Engineer: The target is a DUF1934 domain-containing protein from Paenibacillus, with this sequence: MEFEHMPHNAKVQIRLHSHHDGEDVVQELPGEAIMRGKHLYIRYDEPQEGPEGGTTRNTVKIGPDELKLIRHGEVQSEQSFALGRRLPGFYRSPYLSLNMSAHTQKLDIRMDGFTGHVSWTYDLYVFEDFSGHFAISLHIQEEQQS

The starting minibinder is: MAKVRKFTKKQREALEMLAEYIDENPEYTVEEIEEGFYELIRELNGGESEDEINDRLAPAKSLFAFFRDNGLASLRLLRRVAEYMLEAN

Computed backbone of the complex, before any changes:
Amino acid sequence: MEFEHMPHNAKVQIRLHSHHDGEDVVQELPGEAIMRGKHLYIRYDEPQEGPEGGTTRNTVKIGPDELKLIRHGEVQSEQSFALGRRLPGFYRSPYLSLNMSAHTQKLDIRMDGFTGHVSWTYDLYVFEDFSGHFAISLHIQEEQQS
Amino acid sequence: MAKVRKFTKKQREALEMLAEYIDENPEYTVEEIEEGFYELIRELNGGESEDEINDRLAPAKSLFAFFRDNGLASLRLLRRVAEYMLEAN
Repeated sequence: MEFEHMPHNAKVQIRLHSHHDGEDVVQELPGEAIMRGKHLYIRYDEPQEGPEGGTTRNTVKIGPDELKLIRHGEVQSEQSFALGRRLPGFYRSPYLSLNMSAHTQKLDIRMDGFTGHVSWTYDLYVFEDFSGHFAISLHIQEEQQS
Repeated sequence: MAKVRKFTKKQREALEMLAEYIDENPEYTVEEIEEGFYELIRELNGGESEDEINDRLAPAKSLFAFFRDNGLASLRLLRRVAEYMLEAN
């Protein structure tokens, strides 16, 4: 069978669940997914504008055994996650710039094409101090074209 | 780390007041601090426009956005980041 080297993409529906300290936050957002090599890139715009009217776009880069959260726009941030490792990240906004790190304790990546589930837990460190324990899950559902 | 936007005098004053407000209300949540602090600044500057008030609050809003974006809830950490912002600027 002849191969075509074309980017493969799809529209997706994203459900992001965040759990920390008894609080549960759920966001449901439309997005795009792009498959490139062994990595799946999920992109969506944050629904809320920043205080200065700027927007921020998220990219979730999902690999076989790691993931990276990237924010670009009024907020610039990156944080990588890989099982059992404490990895550096940063957060920049107009009046605040600092480094962080995340130590990933659990990571489960279950994707079939553009549909699947990713979950992880981590400890966040700010100023080298433990700042919280978090559980995140991301459900991604490919939208069907009629 | 890289430089951030410089505070105006009014912005620095507001962030200094936030640090004091946190110290005075150690029993409050981060959300209660944010709401109460905004009310305080509006009351103290009641003759100013909405835009002037929002400008005073811009550094504090960046701080609270950082907390929401990362699910942070420690008042001690909030105080430390506020102090860091004042020292770095």

Analyst: All structures and effects on binding here are computed, and none has been measured.

Engineer: Binder Pro59, in helix 3, rests against the target's Tyr95. What does Pro59→Phe do?

Analyst: Predicted binding is weaker, so proline stays. Phenylalanine still meets Tyr95, but binder Asp69 and Tyr84 lose some packing while Asn70 gains some. The larger ring may shift how the binder sits.

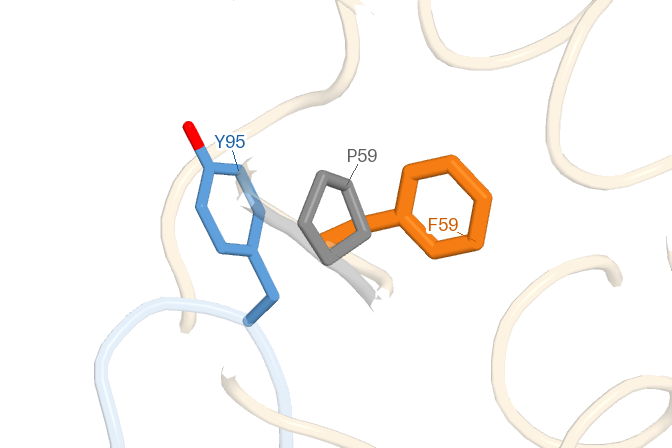
Pro59→Phe beside Tyr95, with the old side chain gray, the new one orange and target residues blue. Each close-up shows one of several predicted models, with close polar atoms joined by dashes; a bond that most other predictions lack is treated as absent in the text.

Engineer: Ala65, on the same helix, only grazes the target's Tyr91. What about Ala65→Gln?

Analyst: The modelled interaction is about the same, and the working design keeps alanine. Glutamine reaches the target's Pro51, apparently to little benefit.

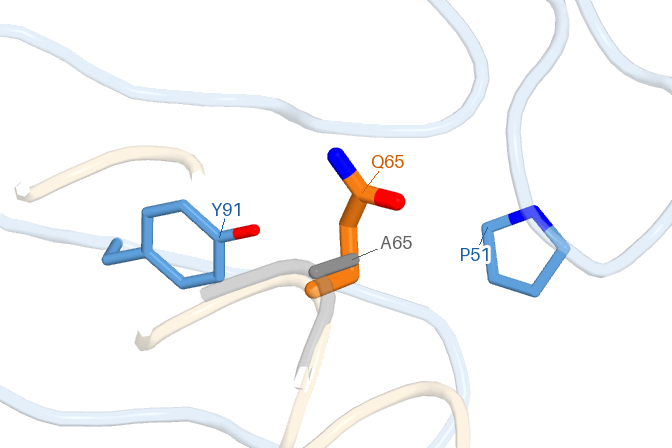
Ala65→Gln with the target's Pro51 and Tyr91.

Engineer: Val4, in the binder's opening loop, lies against the target's Tyr95, Leu96 and Ser97. How does Val4→Phe fare?

Analyst: It weakens predicted binding and is dropped. The ring touches Tyr95 and Ser97 but loses Leu96, which suggests that compact valine fits better.

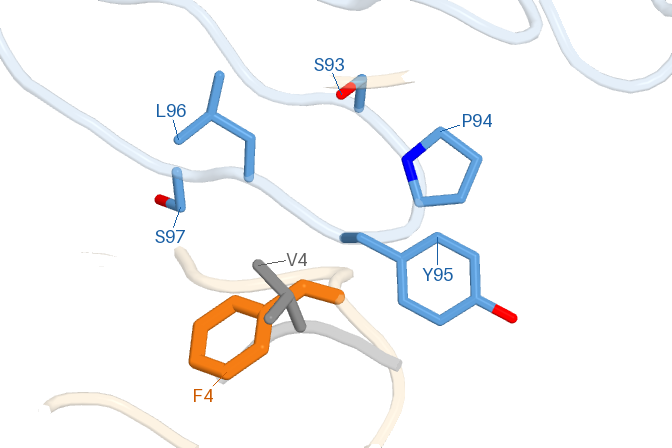
Val4→Phe beside target residues Ser93 through Ser97.

Engineer: Arg80, in helix 4, leans on the target's Phe127 and forms a salt bridge with Asp129. And Arg80→Lys?

Analyst: Predicted binding hardly changes, so arginine remains. Lysine preserves both interactions, though binder Leu77 slips off Phe127. Either long, positive side chain seems to serve.

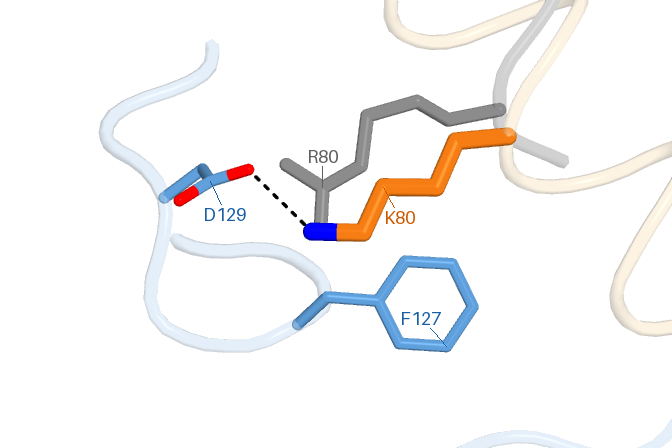
Arg80→Lys with the target's Phe127 and Asp129.

Engineer: Binder Arg5 pairs with the target's Glu52, touches Pro94 and Tyr95, and shares a backbone hydrogen bond with Pro94. What happens with Arg5→Phe?

Analyst: The modelled interaction gets weaker, and we keep arginine. The packing and backbone bond survive, but an uncharged ring cannot form the salt bridge. That probably matters, as may binder Val4 losing the target's Leu96.

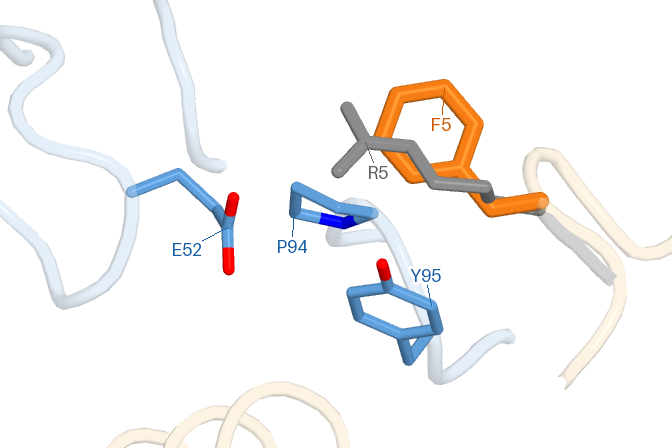
Arg5→Phe with the target's Glu52, Pro94 and Tyr95.

Engineer: Back at Val4, against the target's Tyr95, Leu96 and Ser97, what does Val4→His give?

Analyst: Weaker predicted binding, so valine stays. Histidine retains only Tyr95. Both rings tried here lose Leu96, pointing to a preference for a small, branched, nonpolar side chain.

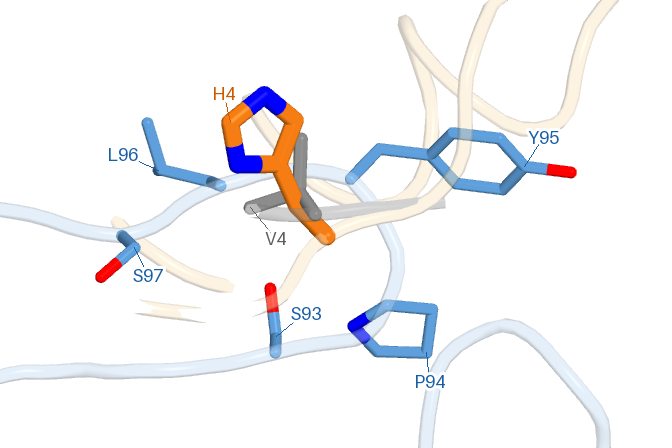
Val4→His beside target residues Ser93 through Ser97.

Engineer: What about Ala65→Ser, where alanine just brushes the target's Tyr91?

Analyst: There is no real change in the modelled interaction, and it isn't adopted. Serine, like glutamine, touches the target's Pro51. The position looks tolerant.

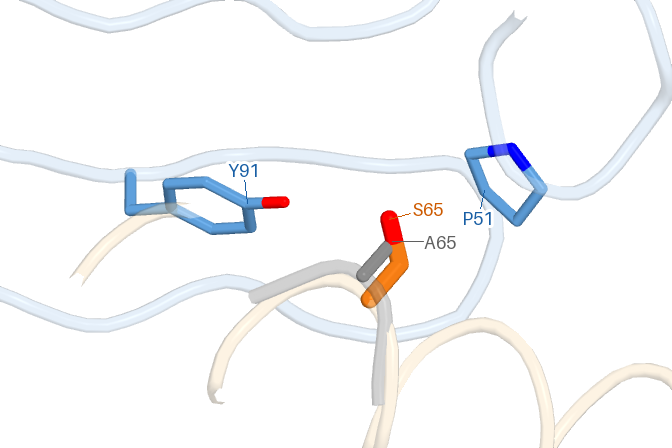
Ala65→Ser with the target's Pro51 and Tyr91.

Engineer: Leu63, in helix 3, has only glancing contact with the target's Leu96. How does Leu63→Asn compare?

Analyst: Predicted binding stays level, and leucine is retained. Asparagine has no lasting target contact; binder Ser62 leaves Tyr95 while Asn70 meets Leu124. Leu63 probably contributes little directly.

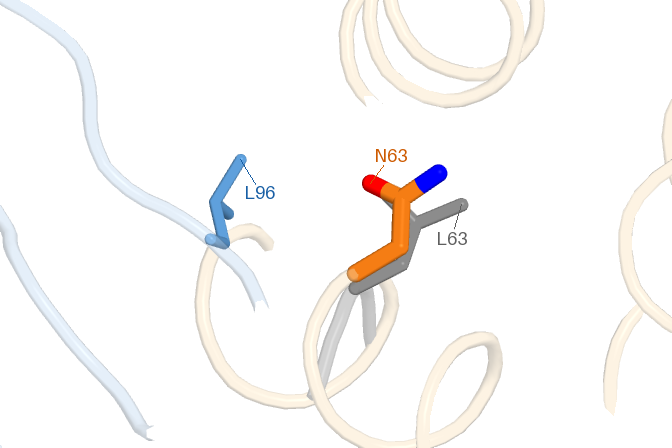
Leu63→Asn near the target's Leu96.

Engineer: The next mutant combines Met1→Val, Leu72→Phe and Arg80→Asn. Met1 skims the target's Arg92, Leu72 touches Ser131 from a loop, and Arg80 engages Phe127 and Asp129.

Analyst: Together they weaken the modelled interaction, so none is kept. Val1 makes no stable contact, while Phe72 spreads across the target's Leu124, Val126, Ser131 and Phe134. Asn80 loses the salt bridge and nearly all contact with Phe127, and binder Phe66 and Leu77 lose packing. Those losses may outweigh the gain, but the substitutions cannot be judged separately.

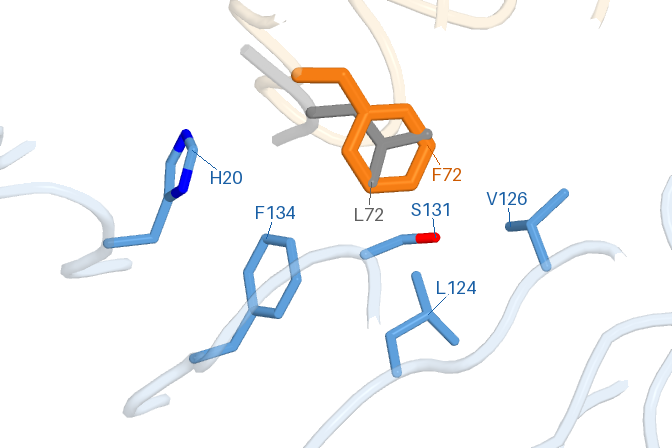
Leu72→Phe with the target's His20, Leu124, Val126, Ser131 and Phe134.

Engineer: Phe66, in helix 3, sits among the target's Tyr91, Leu96, Leu98, Met100 and Val126. What follows from Phe66→Lys?

Analyst: Predicted binding is far weaker, and phenylalanine stays. Lysine misses Met100 and Val126, and binder Asp69 and Tyr84 lose packing. A new salt bridge from binder Arg76 to the target's Asp129 doesn't compensate. Replacing a ring with a charge in this hydrophobic patch is likely costly.

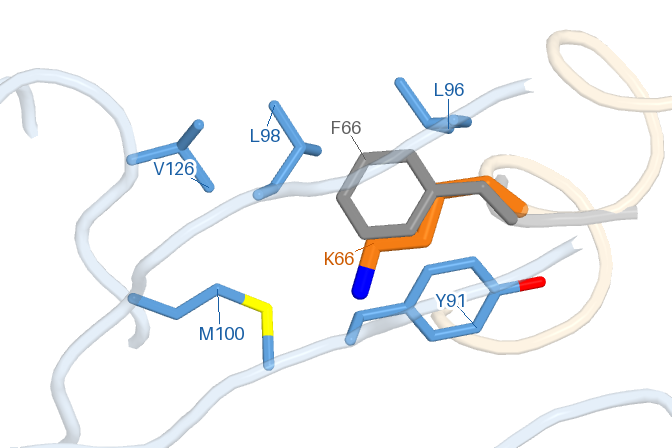
Phe66→Lys among the target's Tyr91, Leu96, Leu98, Met100 and Val126.

Engineer: Leu77, in helix 4, covers the target's Val126 and Phe127. And Leu77→Tyr?

Analyst: This mutant is set aside, as the modelled interaction gets weaker. Tyrosine lies against Asp129 and Ser131 instead. It seems too large for leucine's spot and trades nonpolar partners for polar ones.

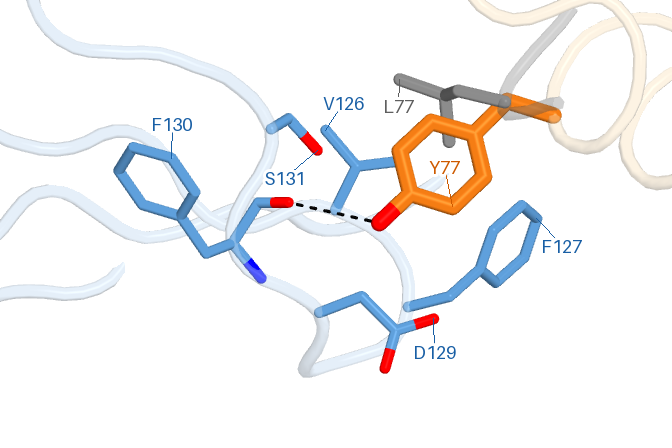
Leu77→Tyr beside the target's Val126, Phe127, Asp129, Phe130 and Ser131.

Engineer: Consider Ala2→Gly, Glu16→Lys and Glu20→Lys together. Ala2 grazes the target's Arg92 and Ser97, and the glutamates, in helix 1, have no regular contact with it.

Analyst: Predicted binding is stronger, and this becomes the working design. Gly2 grazes the same residues and neither lysine settles on the target, so contacts don't explain the gain. A more positive binder might suit this acidic target, but no substitution can be credited alone.

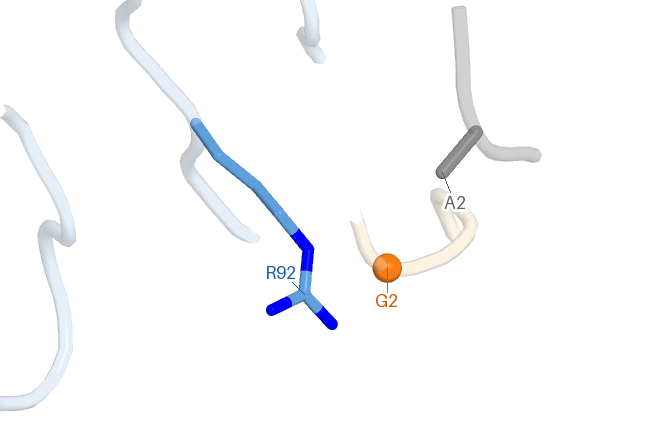
Ala2→Gly near the target's Arg92, with the old binder laid onto the new pose.

Engineer: Now take Asp69→Tyr, Asn70→Gln and Met85→Val. Asp69 forms a salt bridge with the target's Arg71 and a hydrogen bond with Tyr91. Asn70 touches Leu124, and Met85, in helix 4, touches Tyr95 and Leu96.

Analyst: The modelled interaction gets weaker, leaving the working design unchanged. Tyr69 contacts the target's Glu46, Arg71, Val75 and Tyr91 and makes a backbone hydrogen bond to Arg71, but the salt bridge and Tyr91 bond disappear. Gln70 moves to Met100, Val85 loses Tyr95, and binder Leu77 leaves Val126 and Phe127. Any of these could contribute.

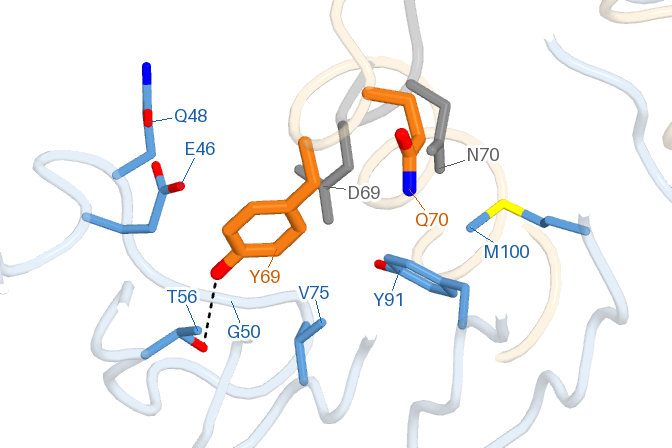
Asp69→Tyr and Asn70→Gln with target residues including Glu46, Val75, Tyr91 and Met100.

Engineer: Ser62, in helix 3, touches just the target's Tyr95. What does Ser62→Tyr do?

Analyst: It strengthens predicted binding and joins the working design. Tyrosine nestles against the target's Pro51, Glu52, Ser93, Pro94 and Tyr95, and hydrogen-bonds to Glu52 and Glu74. Its ring probably fills space that serine left empty, while its hydroxyl suits the acidic neighbours.

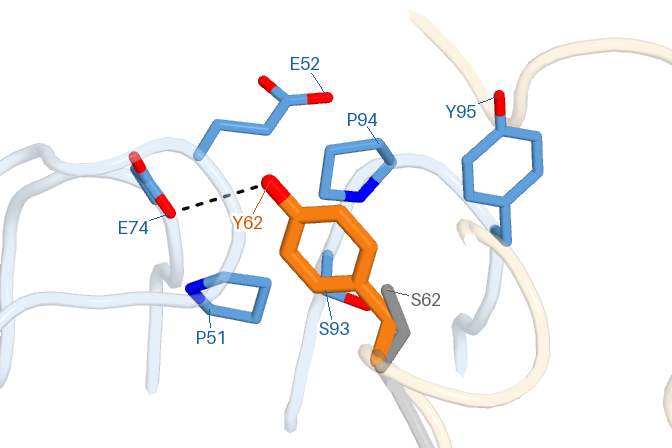
Ser62→Tyr among the target's Pro51, Glu52, Glu74, Ser93, Pro94 and Tyr95.

Engineer: How about Asn45→Phe, Ala65→Gln and Arg80→Lys? Asn45, in helix 2, has no steady partner on the target, Ala65 now touches Pro51, and Arg80 meets Phe127 and Asp129.

Analyst: The modelled interaction is much as before, so none carries forward. Phe45 finds no partner either, and Gln65 and Lys80 keep the existing contacts, consistent with their neutral showing individually.

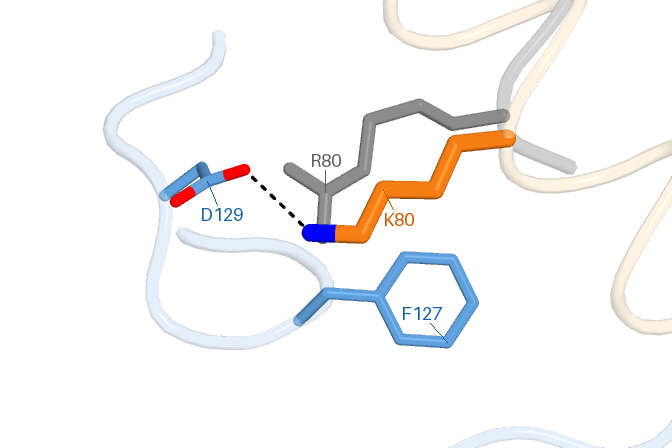
Arg80→Lys beside the target's Phe127 and Asp129.

Engineer: Another mutant has Phe66→Tyr, Arg80→Phe and Val81→Tyr. Phe66 occupies the target's hydrophobic patch around Leu98, Arg80 engages Phe127 and Asp129, and Val81 touches Leu96 and Phe127.

Analyst: Predicted binding is much weaker, and all are discarded. Tyr66 loses the target's Val126, Phe80 loses its contacts, and Tyr81 shifts to Leu98 and Val126. Binder Leu77 also leaves Val126 and Phe127. Helix 4 seems to lose its seat on Phe127, though the blame can't be apportioned.

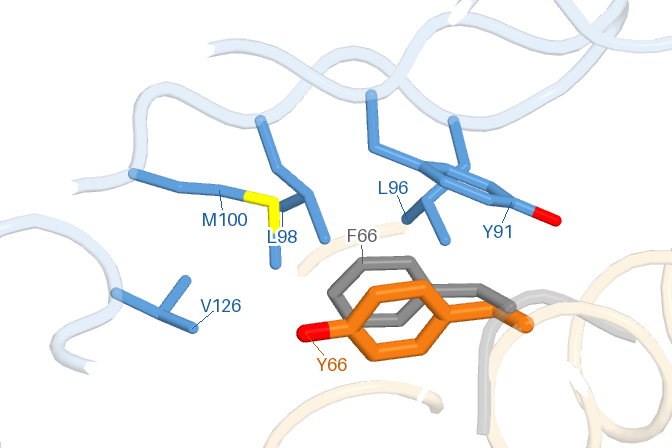
Phe66→Tyr among the target's Tyr91, Leu96, Leu98, Met100 and Val126.

Engineer: What of Asn54→Asp, Tyr62→Asp and Leu77→Lys? Asn54, in helix 3, has no settled target contact. Tyr62 packs around Pro51 and Tyr95 and bonds to Glu52 and Glu74, while Leu77 covers Val126 and Phe127.

Analyst: They give a weaker modelled interaction and aren't kept. Asp54 stays unengaged. Asp62 still touches Pro51 and Tyr95 and bonds to Ser93 and the Tyr95 backbone, but loses the target's glutamates, which may repel it. Lys77 swaps its hydrophobic partners for Ser131 and a salt bridge with Asp129. The new polar interactions apparently don't repay the combined losses.

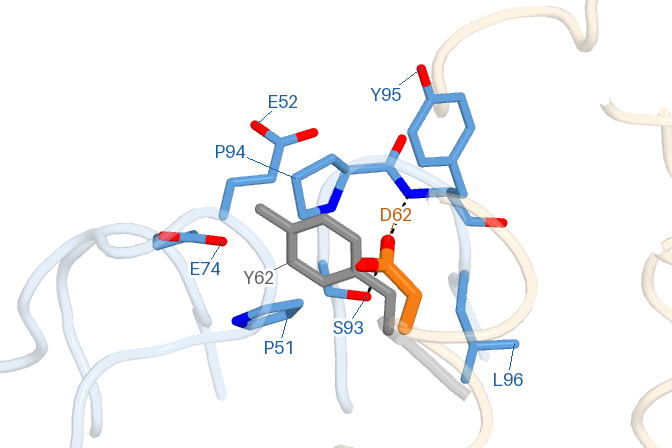
Tyr62→Asp with target residues including Pro51, Glu52, Glu74, Ser93 and Tyr95.

Engineer: Binder Leu72 rests on the target's Ser131. What comes of Leu72→His?

Analyst: Predicted binding is weaker, so leucine stays. Histidine adds a hydrogen bond to Ser131, but binder Asn70, Leu77 and Tyr84 lose packing on Met100, Phe127 and Leu96, respectively. Those losses may outweigh the bond and some extra packing by binder Val4 and Tyr62.

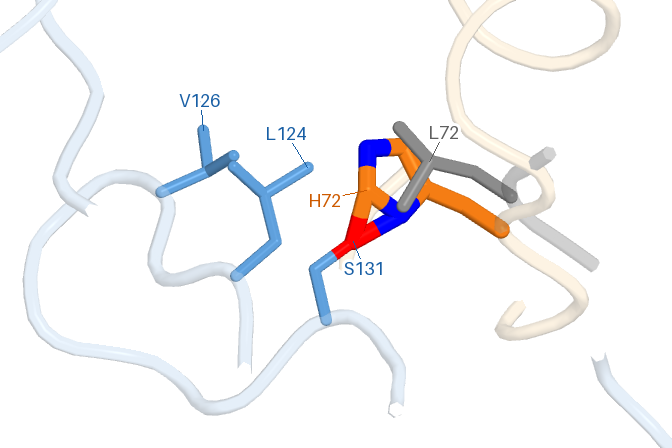
Leu72→His with the target's Leu124, Val126 and Ser131.

Engineer: Which design is best overall?

Analyst: The one carrying Ala2→Gly, Glu16→Lys, Glu20→Lys and Ser62→Tyr. Its predicted binding is stronger than the starting design's, and its interface is modelled with confidence. Its sequence is: MGKVRKFTKKQREALKMLAKYIDENPEYTVEEIEEGFYELIRELNGGESEDEINDRLAPAKYLFAFFRDNGLASLRLLRRVAEYMLEAN

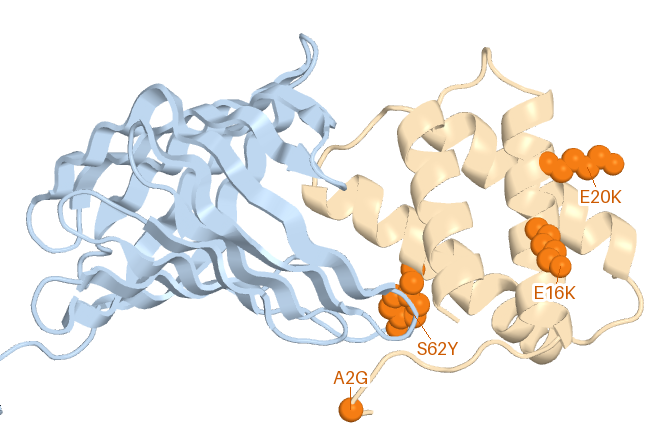
The final complex, with the target pale blue, the binder pale orange and side chains that differ from the start as orange spheres.

Engineer: What does this target want from a binder?

Analyst: The predictions favor a hydrophobic centre, with binder Phe66 on the target's Tyr91, Leu96, Leu98, Met100 and Val126. Beside it, Leu77, Val81, Tyr84 and Met85 line helix 4, covering the target's Leu96 and Phe127 between them. Around the target's Tyr95, they favor compact side chains at binder positions 4 and 59, and tyrosine at 62 to combine packing with hydrogen bonds to Glu52 and Glu74.

At the edges, they favor complementary charges: binder Arg5 for the target's Glu52, arginine or lysine at 80 for Asp129, and probably Asp69 for Arg71, although it was only changed alongside other residues. Binder positions 63 and 65 appear tolerant.

They argue against a charge at binder position 66, the rings tried at 4, 5, 59 and 77, and histidine at 72. New contacts tend not to help predicted binding when they cost existing hydrophobic packing or a salt bridge.